Engineer: The target is a VapC family toxin of a type II toxin-antitoxin system, from an unclassified Nostoc.

Target sequence: MSKFQILQIKVFVSAVSVWEIEIKRKKGQLKTPENLLQAIIDTQFSFLSITEHHAVKAASLPKHHKDPFDRLLIAQAILEKMVIITSDTQFLKYGVAVLFATK

Starting minibinder: EYLYLIFDILYFMLEALNADDDDDDDDDEEKKLSAEEQVKILQDFFNSLASAIKRLAKENPSIDKKSVKDVINKFKGLYEVFEKFIKEQNQ

Modelled complex:
């Protein structure tokens, strides 16, 4: 029986988010620093890849969101047992663990 | 042993970079936030992130306090990148 367990916090940026940002940047819908991806790497956040299991889960989610990027992110959080840091209260509809970052 | 978080970076960026104040004004006047207003919104968001991480750590004493500080410093580093970008866009 372990009486001491030290938890480290590890924060991920999903490839889903990188993909959505790049699409919107190329459409002119989002202004970003020119080297955003490198800035994320330099701050030493980890990246989370998209797997086929994430894709299958995202397809089966309830239809509270139509945005496929949000659906994939939610699927990742469910399957990988991660907490989503967000200010979007709609994520609560899926029963995912959320850490709100708004006032 | 890890507590894994996913940062919704797109939502964070949209809030900071695309924030404007035109939803409370119907006179069709084009409004743009100043760099100072954008930085304030960005700063408030990162302060909220830091507070949320600190509260998580307070509620779960098994979380390594050095890890909390390291995570907050990573968010601060990203905040500084966005702050610099806002200032460069307004020069």
């Amino acid at each position: 029986m372990s009486k001491f367990q030290i938890l480290q916090i590890k924060v991920f940026v999903s490839a889903v988010s990188v993909w959505e940002i790049e699409i919107k940047r190329k459409k002119g819908q989002l202004k970003t620093p020119e080297n955003l991806l490198q800035a994320i790497i330099d701050t030493q956040f980890s990246f989370l890849s998209i797997t086929e299991h994430h894709a299958v889960k995202a397809a089966s989610l309830p239809k509270h969101h139509k945005d496929p990027f949000d659906r994939l992110l939610i699927a990742q959080a469910i399957l990988e047992k991660m907490v989503i840091i967000t200010s979007d209260t709609q994520f609560l509809k899926y029963g995912v663990a959320v850490l709100f970052a708004t006032k | 042993e890890y507590l894994y978080l996913i940062f919704d970076i797109l939502y964070f960026m949209l809030e900071a970079l695309n924030a404007d104040d035109d939803d409370d004004d119907d006179d069709d006047e084009e409004k743009k936030l100043s760099a100072e207003e954008q930085v304030k919104i960005l700063q408030d968001f990162f302060n909220s992130l830091a507070s949320a991480i600190k509260r998580l750590a307070k509620e779960n004493p098994s979380i390594d306090k050095k890890s909390v500080k390291d995570v907050i410093n990573k968010f601060k580093g990203l905040y500084e990148v966005f702050e610099k970008f806002i200032k460069e866009q307004n020069q």

Analyst: All structures and outcomes here are computed rather than measured, with each effect drawn from a comparison of predicted interfaces.

Engineer: With the starting design as the baseline, what does L5I do?

Analyst: It ranks about the same. Binder L5 sits in a strand and touches target I9, V11, V83 and I85. Isoleucine gives up V83 but keeps the others, along with the backbone hydrogen bonds to target K10 and F12, so it seems a comparable hydrophobic fit. L5 stays.

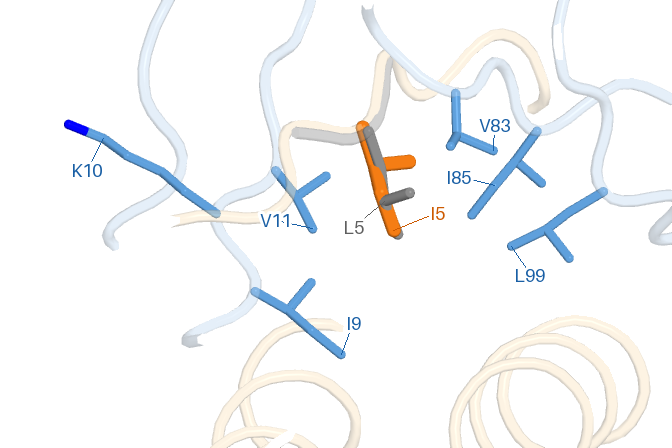
L5I, with the old side chain in gray, the new one in orange, and target residues including I9, V11, V83 and I85 in blue. Here and below, any dashes link polar atoms that lie close in one sampled model; some don't hold up in repeat predictions, and the text doesn't count them.

Engineer: What about Y4F, next door on the strand?

Analyst: Predicted affinity is essentially unchanged. Either ring lies against target K10, F12 and M82, and the backbone still bonds to target V83. The tyrosine hydroxyl apparently adds little, and the baseline stands.

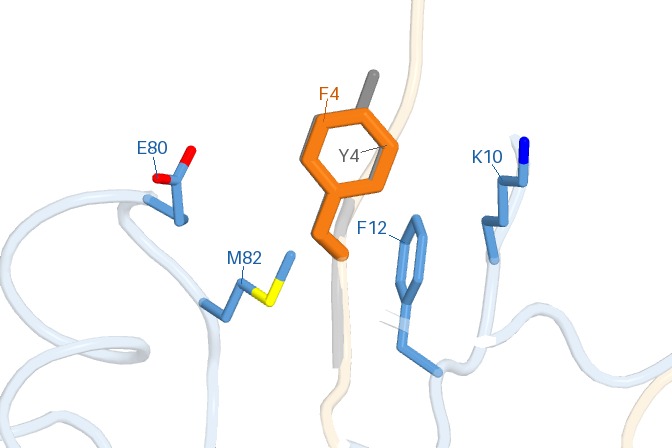
Y4F beside target K10, F12, E80 and M82.

Engineer: How does A52L+F85R fare?

Analyst: That candidate ranks lower and is dropped. In the binder's second helix, L52 keeps alanine's contact with target L99 and adds A101. In the third helix, F85 lies along target K31, T32 and P33, whereas arginine retains only P33. Crowding at 52 or a charge replacing the ring at 85 could be responsible, but the pair doesn't separate them.

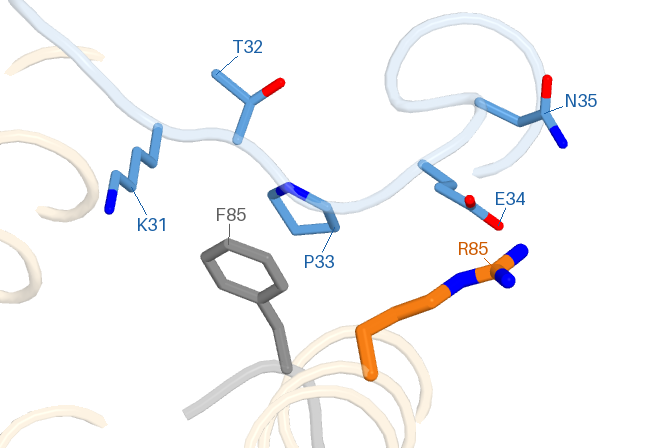
F85R beside the target stretch from K31 to N35.

Engineer: And N18D+F85I?

Analyst: It ranks level with the baseline, so neither mutation is kept. Binder loop residue N18 only grazes target Q29 and L30, and aspartate finds no lasting partner. I85 holds just target P33, as arginine does. Unless N18D compensates, the ring's contacts with target K31 and T32 look dispensable.

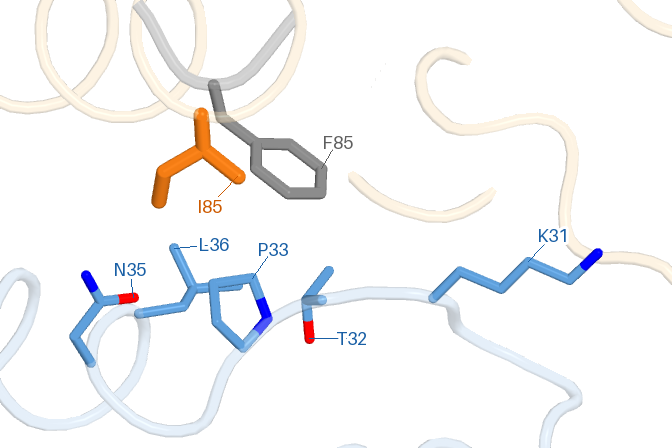
F85I with target K31, T32, P33, N35 and L36.

Engineer: Back on the binder strand, what happens with I6M?

Analyst: Predicted affinity increases. Isoleucine touches target L73 and M82, and methionine keeps both while extending to S14 and Q76. The backbone bonds to target V83 and I85 persist. A longer, unbranched side chain probably fills this largely hydrophobic site more fully. I6M enters the baseline.

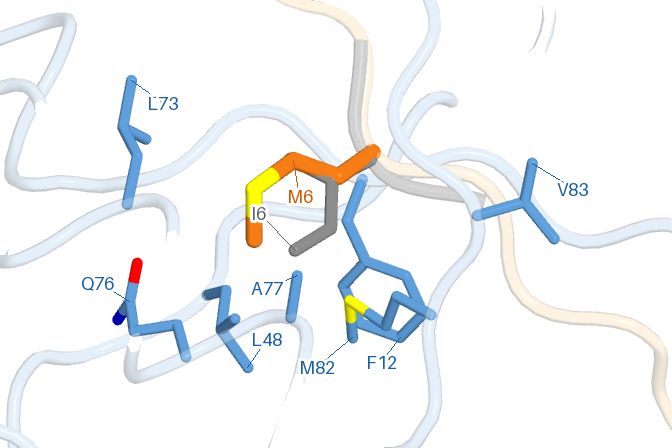
I6M among target F12, L73, Q76, A77 and M82.

Engineer: What does L10V do in the first helix?

Analyst: The ranking hardly moves. Leucine rests against target E20, I21 and K24, while the shorter valine trades K24 for S17 on the same target helix. That looks like an even exchange, and L10 remains.

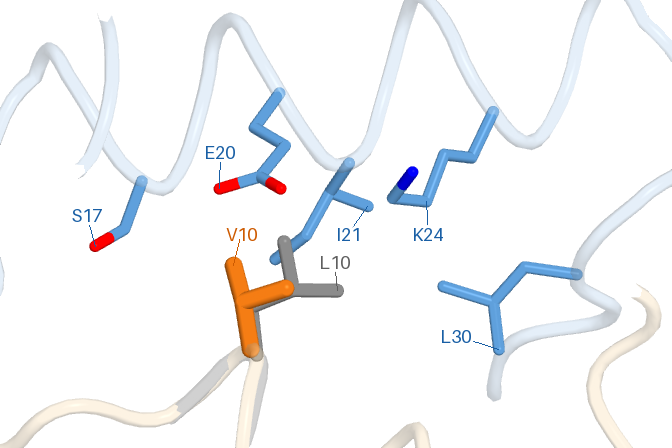
L10V facing target S17, E20, I21 and K24.

Engineer: How about Y2Q+F45V?

Analyst: Predicted affinity holds steady. Binder Y2 lies over target Q8 and K10, which glutamine merely brushes. In the second helix, binder F45 touches target K103, while valine has no consistent contact. Neither ring seems essential, though the baseline keeps both.

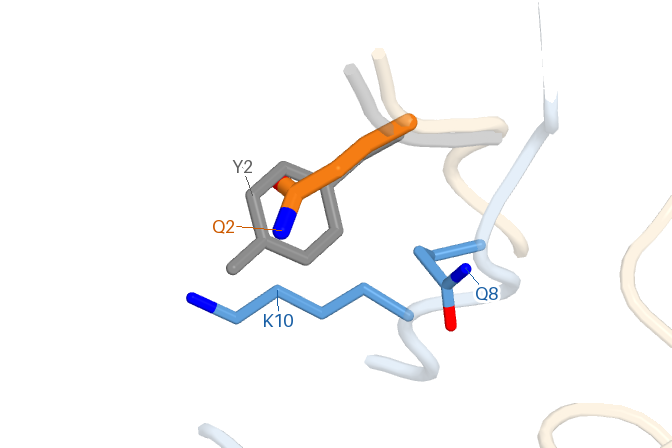
Y2Q next to target Q8 and K10.

Engineer: What comes of F45I+V81F?

Analyst: This candidate ranks higher. Binder I45 loses the contact with target K103. In the third helix, V81 touches target P33 and A39, and phenylalanine adds N35 and L36. The ring's broader coverage of this loop and helix junction is a plausible cause, but neither mutation is tested alone. Both join I6M in the baseline.

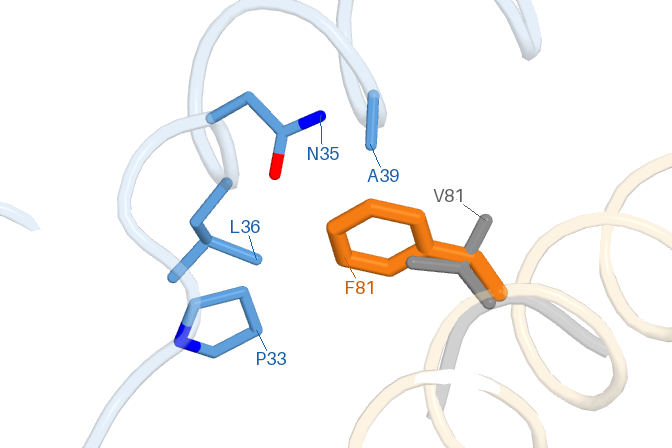
V81F against target P33, N35, L36 and A39.

Engineer: Where does L5M+D20F land?

Analyst: It ranks lower, so the baseline stands. Compared with leucine, binder M5 leaves target V11 and reaches I85 and L99. Binder loop residue D20 has a backbone hydrogen bond to target Q29, which disappears with phenylalanine, and the ring finds nothing steady to rest on. The cost could come from shifted strand packing, an unsettled loop, or both.

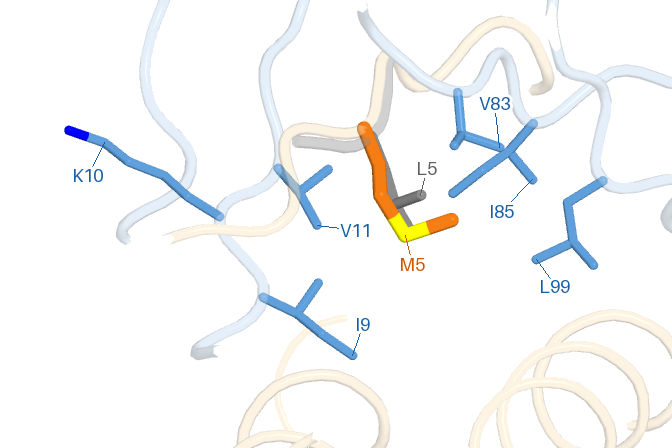
L5M among target I9, V11, V83, I85 and L99.

Engineer: What about E1Q at the binder's N terminus?

Analyst: There is no real change in predicted affinity. Glutamine loses glutamate's contact with target L7 but preserves the backbone bond to target Q8. The charge here seems unimportant, and E1 stays.

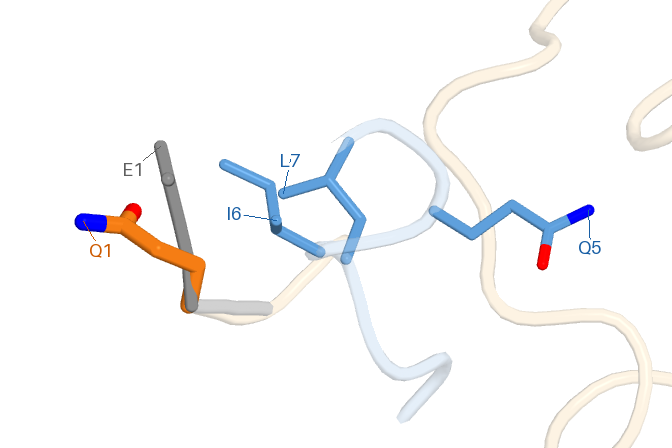
E1Q near target Q5, I6 and L7.

Engineer: And in combination, as E1Q+S48A?

Analyst: The pair ties with the baseline and isn't carried forward. This time binder Q1 adds a hydrogen bond to target Q5. In the second helix, A48 keeps serine's contact with target A101 and adds K103. These additions lie near the ends of the target chain, where flexibility may limit their value.

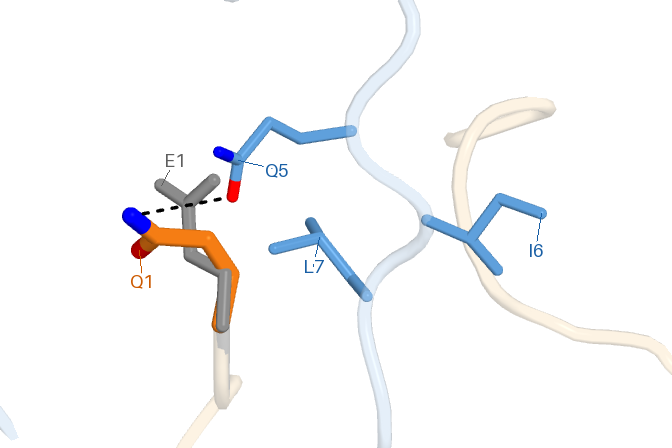
E1Q, from the paired candidate, with target Q5, I6 and L7.

Engineer: What is the effect of S62K, in the loop before the third helix?

Analyst: It ranks about the same. Both residues make a backbone hydrogen bond to target L7, and lysine also lays its side chain along target Q5 and L7. That extra contact brings no evident benefit, so S62 is retained.

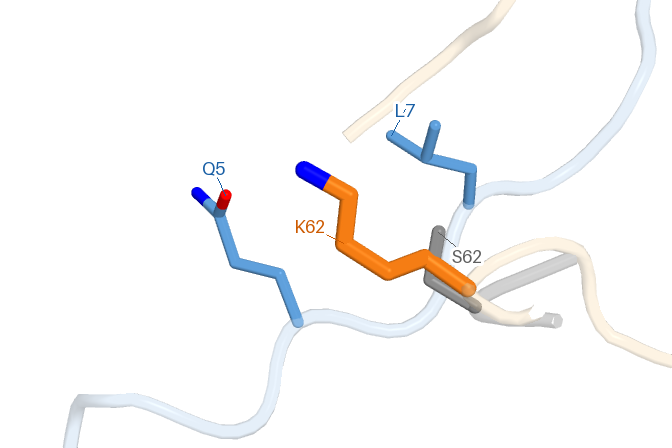
S62K alongside target Q5 and L7.

Engineer: And D64A, in the same loop?

Analyst: Predicted affinity decreases. Binder D64 sits against target I6 and Q8 and hydrogen bonds to Q8. Alanine gives all of that up, leaving the backbone bond to target L7. As a lone mutation, it suggests that the aspartate side chain helps secure this loop to the start of the target strand. D64 stays.

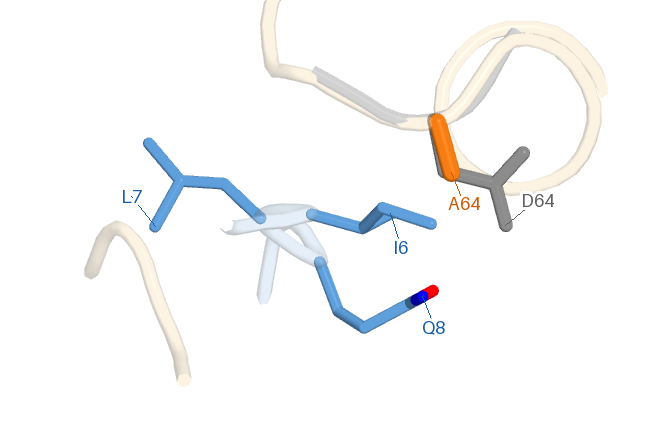
D64A with target I6, L7 and Q8.

Engineer: How does V71T compare?

Analyst: It comes out even and isn't adopted. From the third helix, valine touches target I9 and V11. Threonine, similar in shape but more polar, keeps only I9. Binder F75 picks up target V11, which may offset the loss.

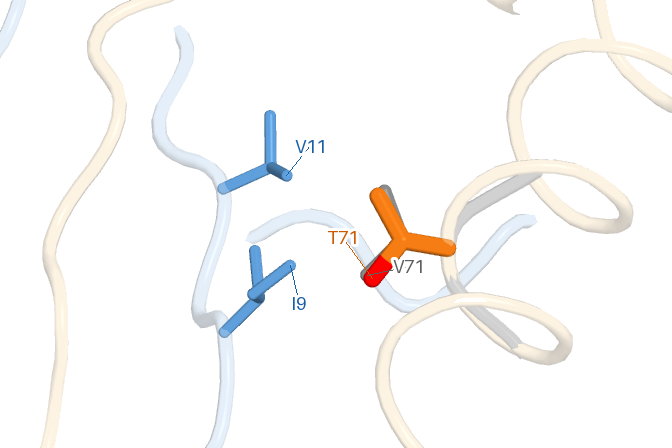
V71T facing target I9 and V11.

Engineer: What does Y4I do?

Analyst: The candidate ranks lower and is set aside. Isoleucine keeps target F12 and M82 and the backbone bond to V83, but loses target K10. Tyrosine and phenylalanine both reach that lysine and rank alike, so the useful feature is probably a flat ring broad enough to span these side chains.

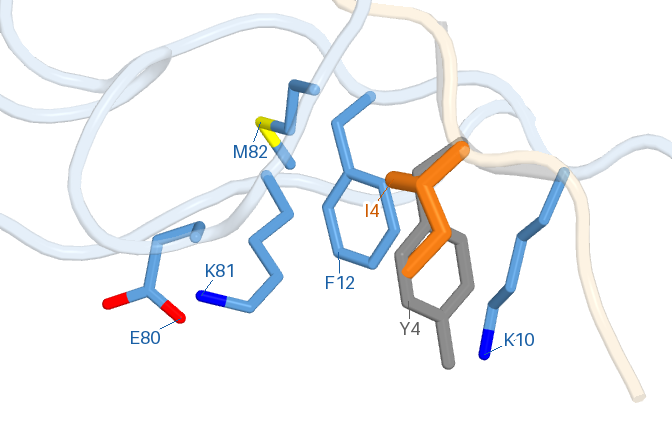
Y4I amid target K10, F12, E80, K81 and M82.

Engineer: What about A52F?

Analyst: It decreases predicted affinity, so A52 remains. Alanine fits against target L99 and A101, while phenylalanine touches L99 and F100. Elsewhere, binder F7 loses target V13 and F45. A bulky group may disturb how the binder seats. That would also fit the lower rank of A52L+F85R, though leucine's share there is unknown.

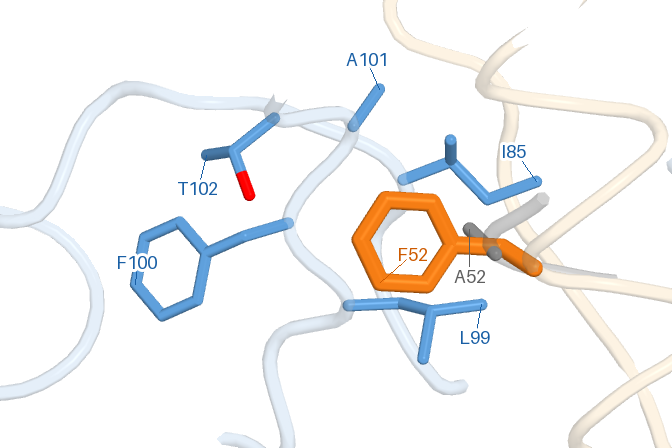
A52F near target I85, L99, F100 and A101.

Engineer: And S48A by itself?

Analyst: Its rank matches the baseline. Serine and alanine both touch target A101, so the hydroxyl appears unnecessary, in agreement with E1Q+S48A. The baseline keeps S48.

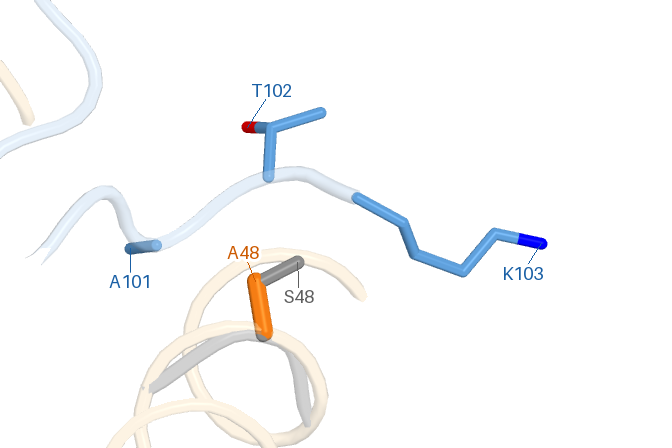
S48A beside target A101, T102 and K103.

Engineer: How does Y2Q+I9F turn out?

Analyst: Predicted affinity stays about where it is, and neither mutation is kept. Binder Q2 retains target K10 but loses Q8. In the first helix, binder I9 only skims target V13, S17, I21 and I40, whereas phenylalanine settles against target I85, T86, S87 and A101. Meanwhile binder F7 loses target I85, so gains and losses may cancel, but the contacts don't settle it.

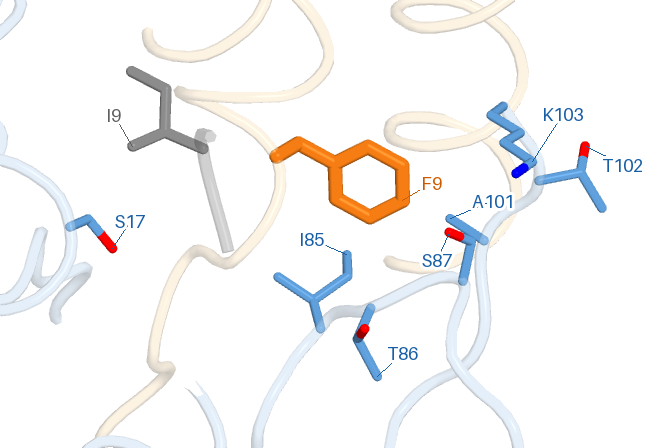
I9F with target residues including I85, T86, S87 and A101.

Engineer: Which design is best overall?

Analyst: The one carrying I6M+F45I+V81F. It ranks far higher than the start, and its interface is predicted with confidence.

Final sequence: EYLYLMFDILYFMLEALNADDDDDDDDDEEKKLSAEEQVKILQDIFNSLASAIKRLAKENPSIDKKSVKDVINKFKGLYEFFEKFIKEQNQ

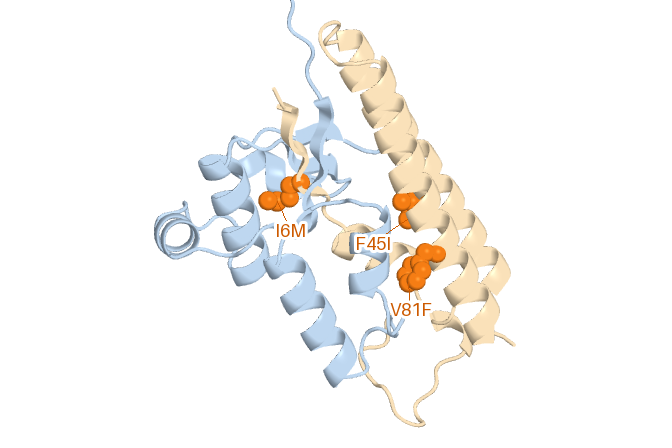
The final complex, with the target in pale blue, the binder in pale orange, and the side chains from I6M+F45I+V81F as orange spheres.

Engineer: So what does this target want from a binder?

Analyst: The predictions favor a binder strand whose backbone pairs with target Q8, K10 and F12 on one side and V83 and I85 on the other. Along that strand, they favor an aromatic ring at position 4, leucine or isoleucine at 5, and methionine at 6 reaching toward target L73 and Q76. That methionine is the only gain traced to a single mutation.

Around the strand, they favor a small residue at binder position 52 against target L99 and A101, and aspartate at 64 to hydrogen bond with target Q8. Phenylalanine at binder 81 covers target P33, N35, L36 and A39, though it shares its credit with F45I. Binder positions 1, 2, 9, 10, 48, 62 and 71 tolerate the substitutions tried, and added contacts alone don't ensure a higher rank.

The predictions argue against removing the ring at binder position 4, adding bulk at 52, or trimming 64 to alanine. They also disfavor A52L+F85R and L5M+D20F as pairs, without showing which member carries the cost.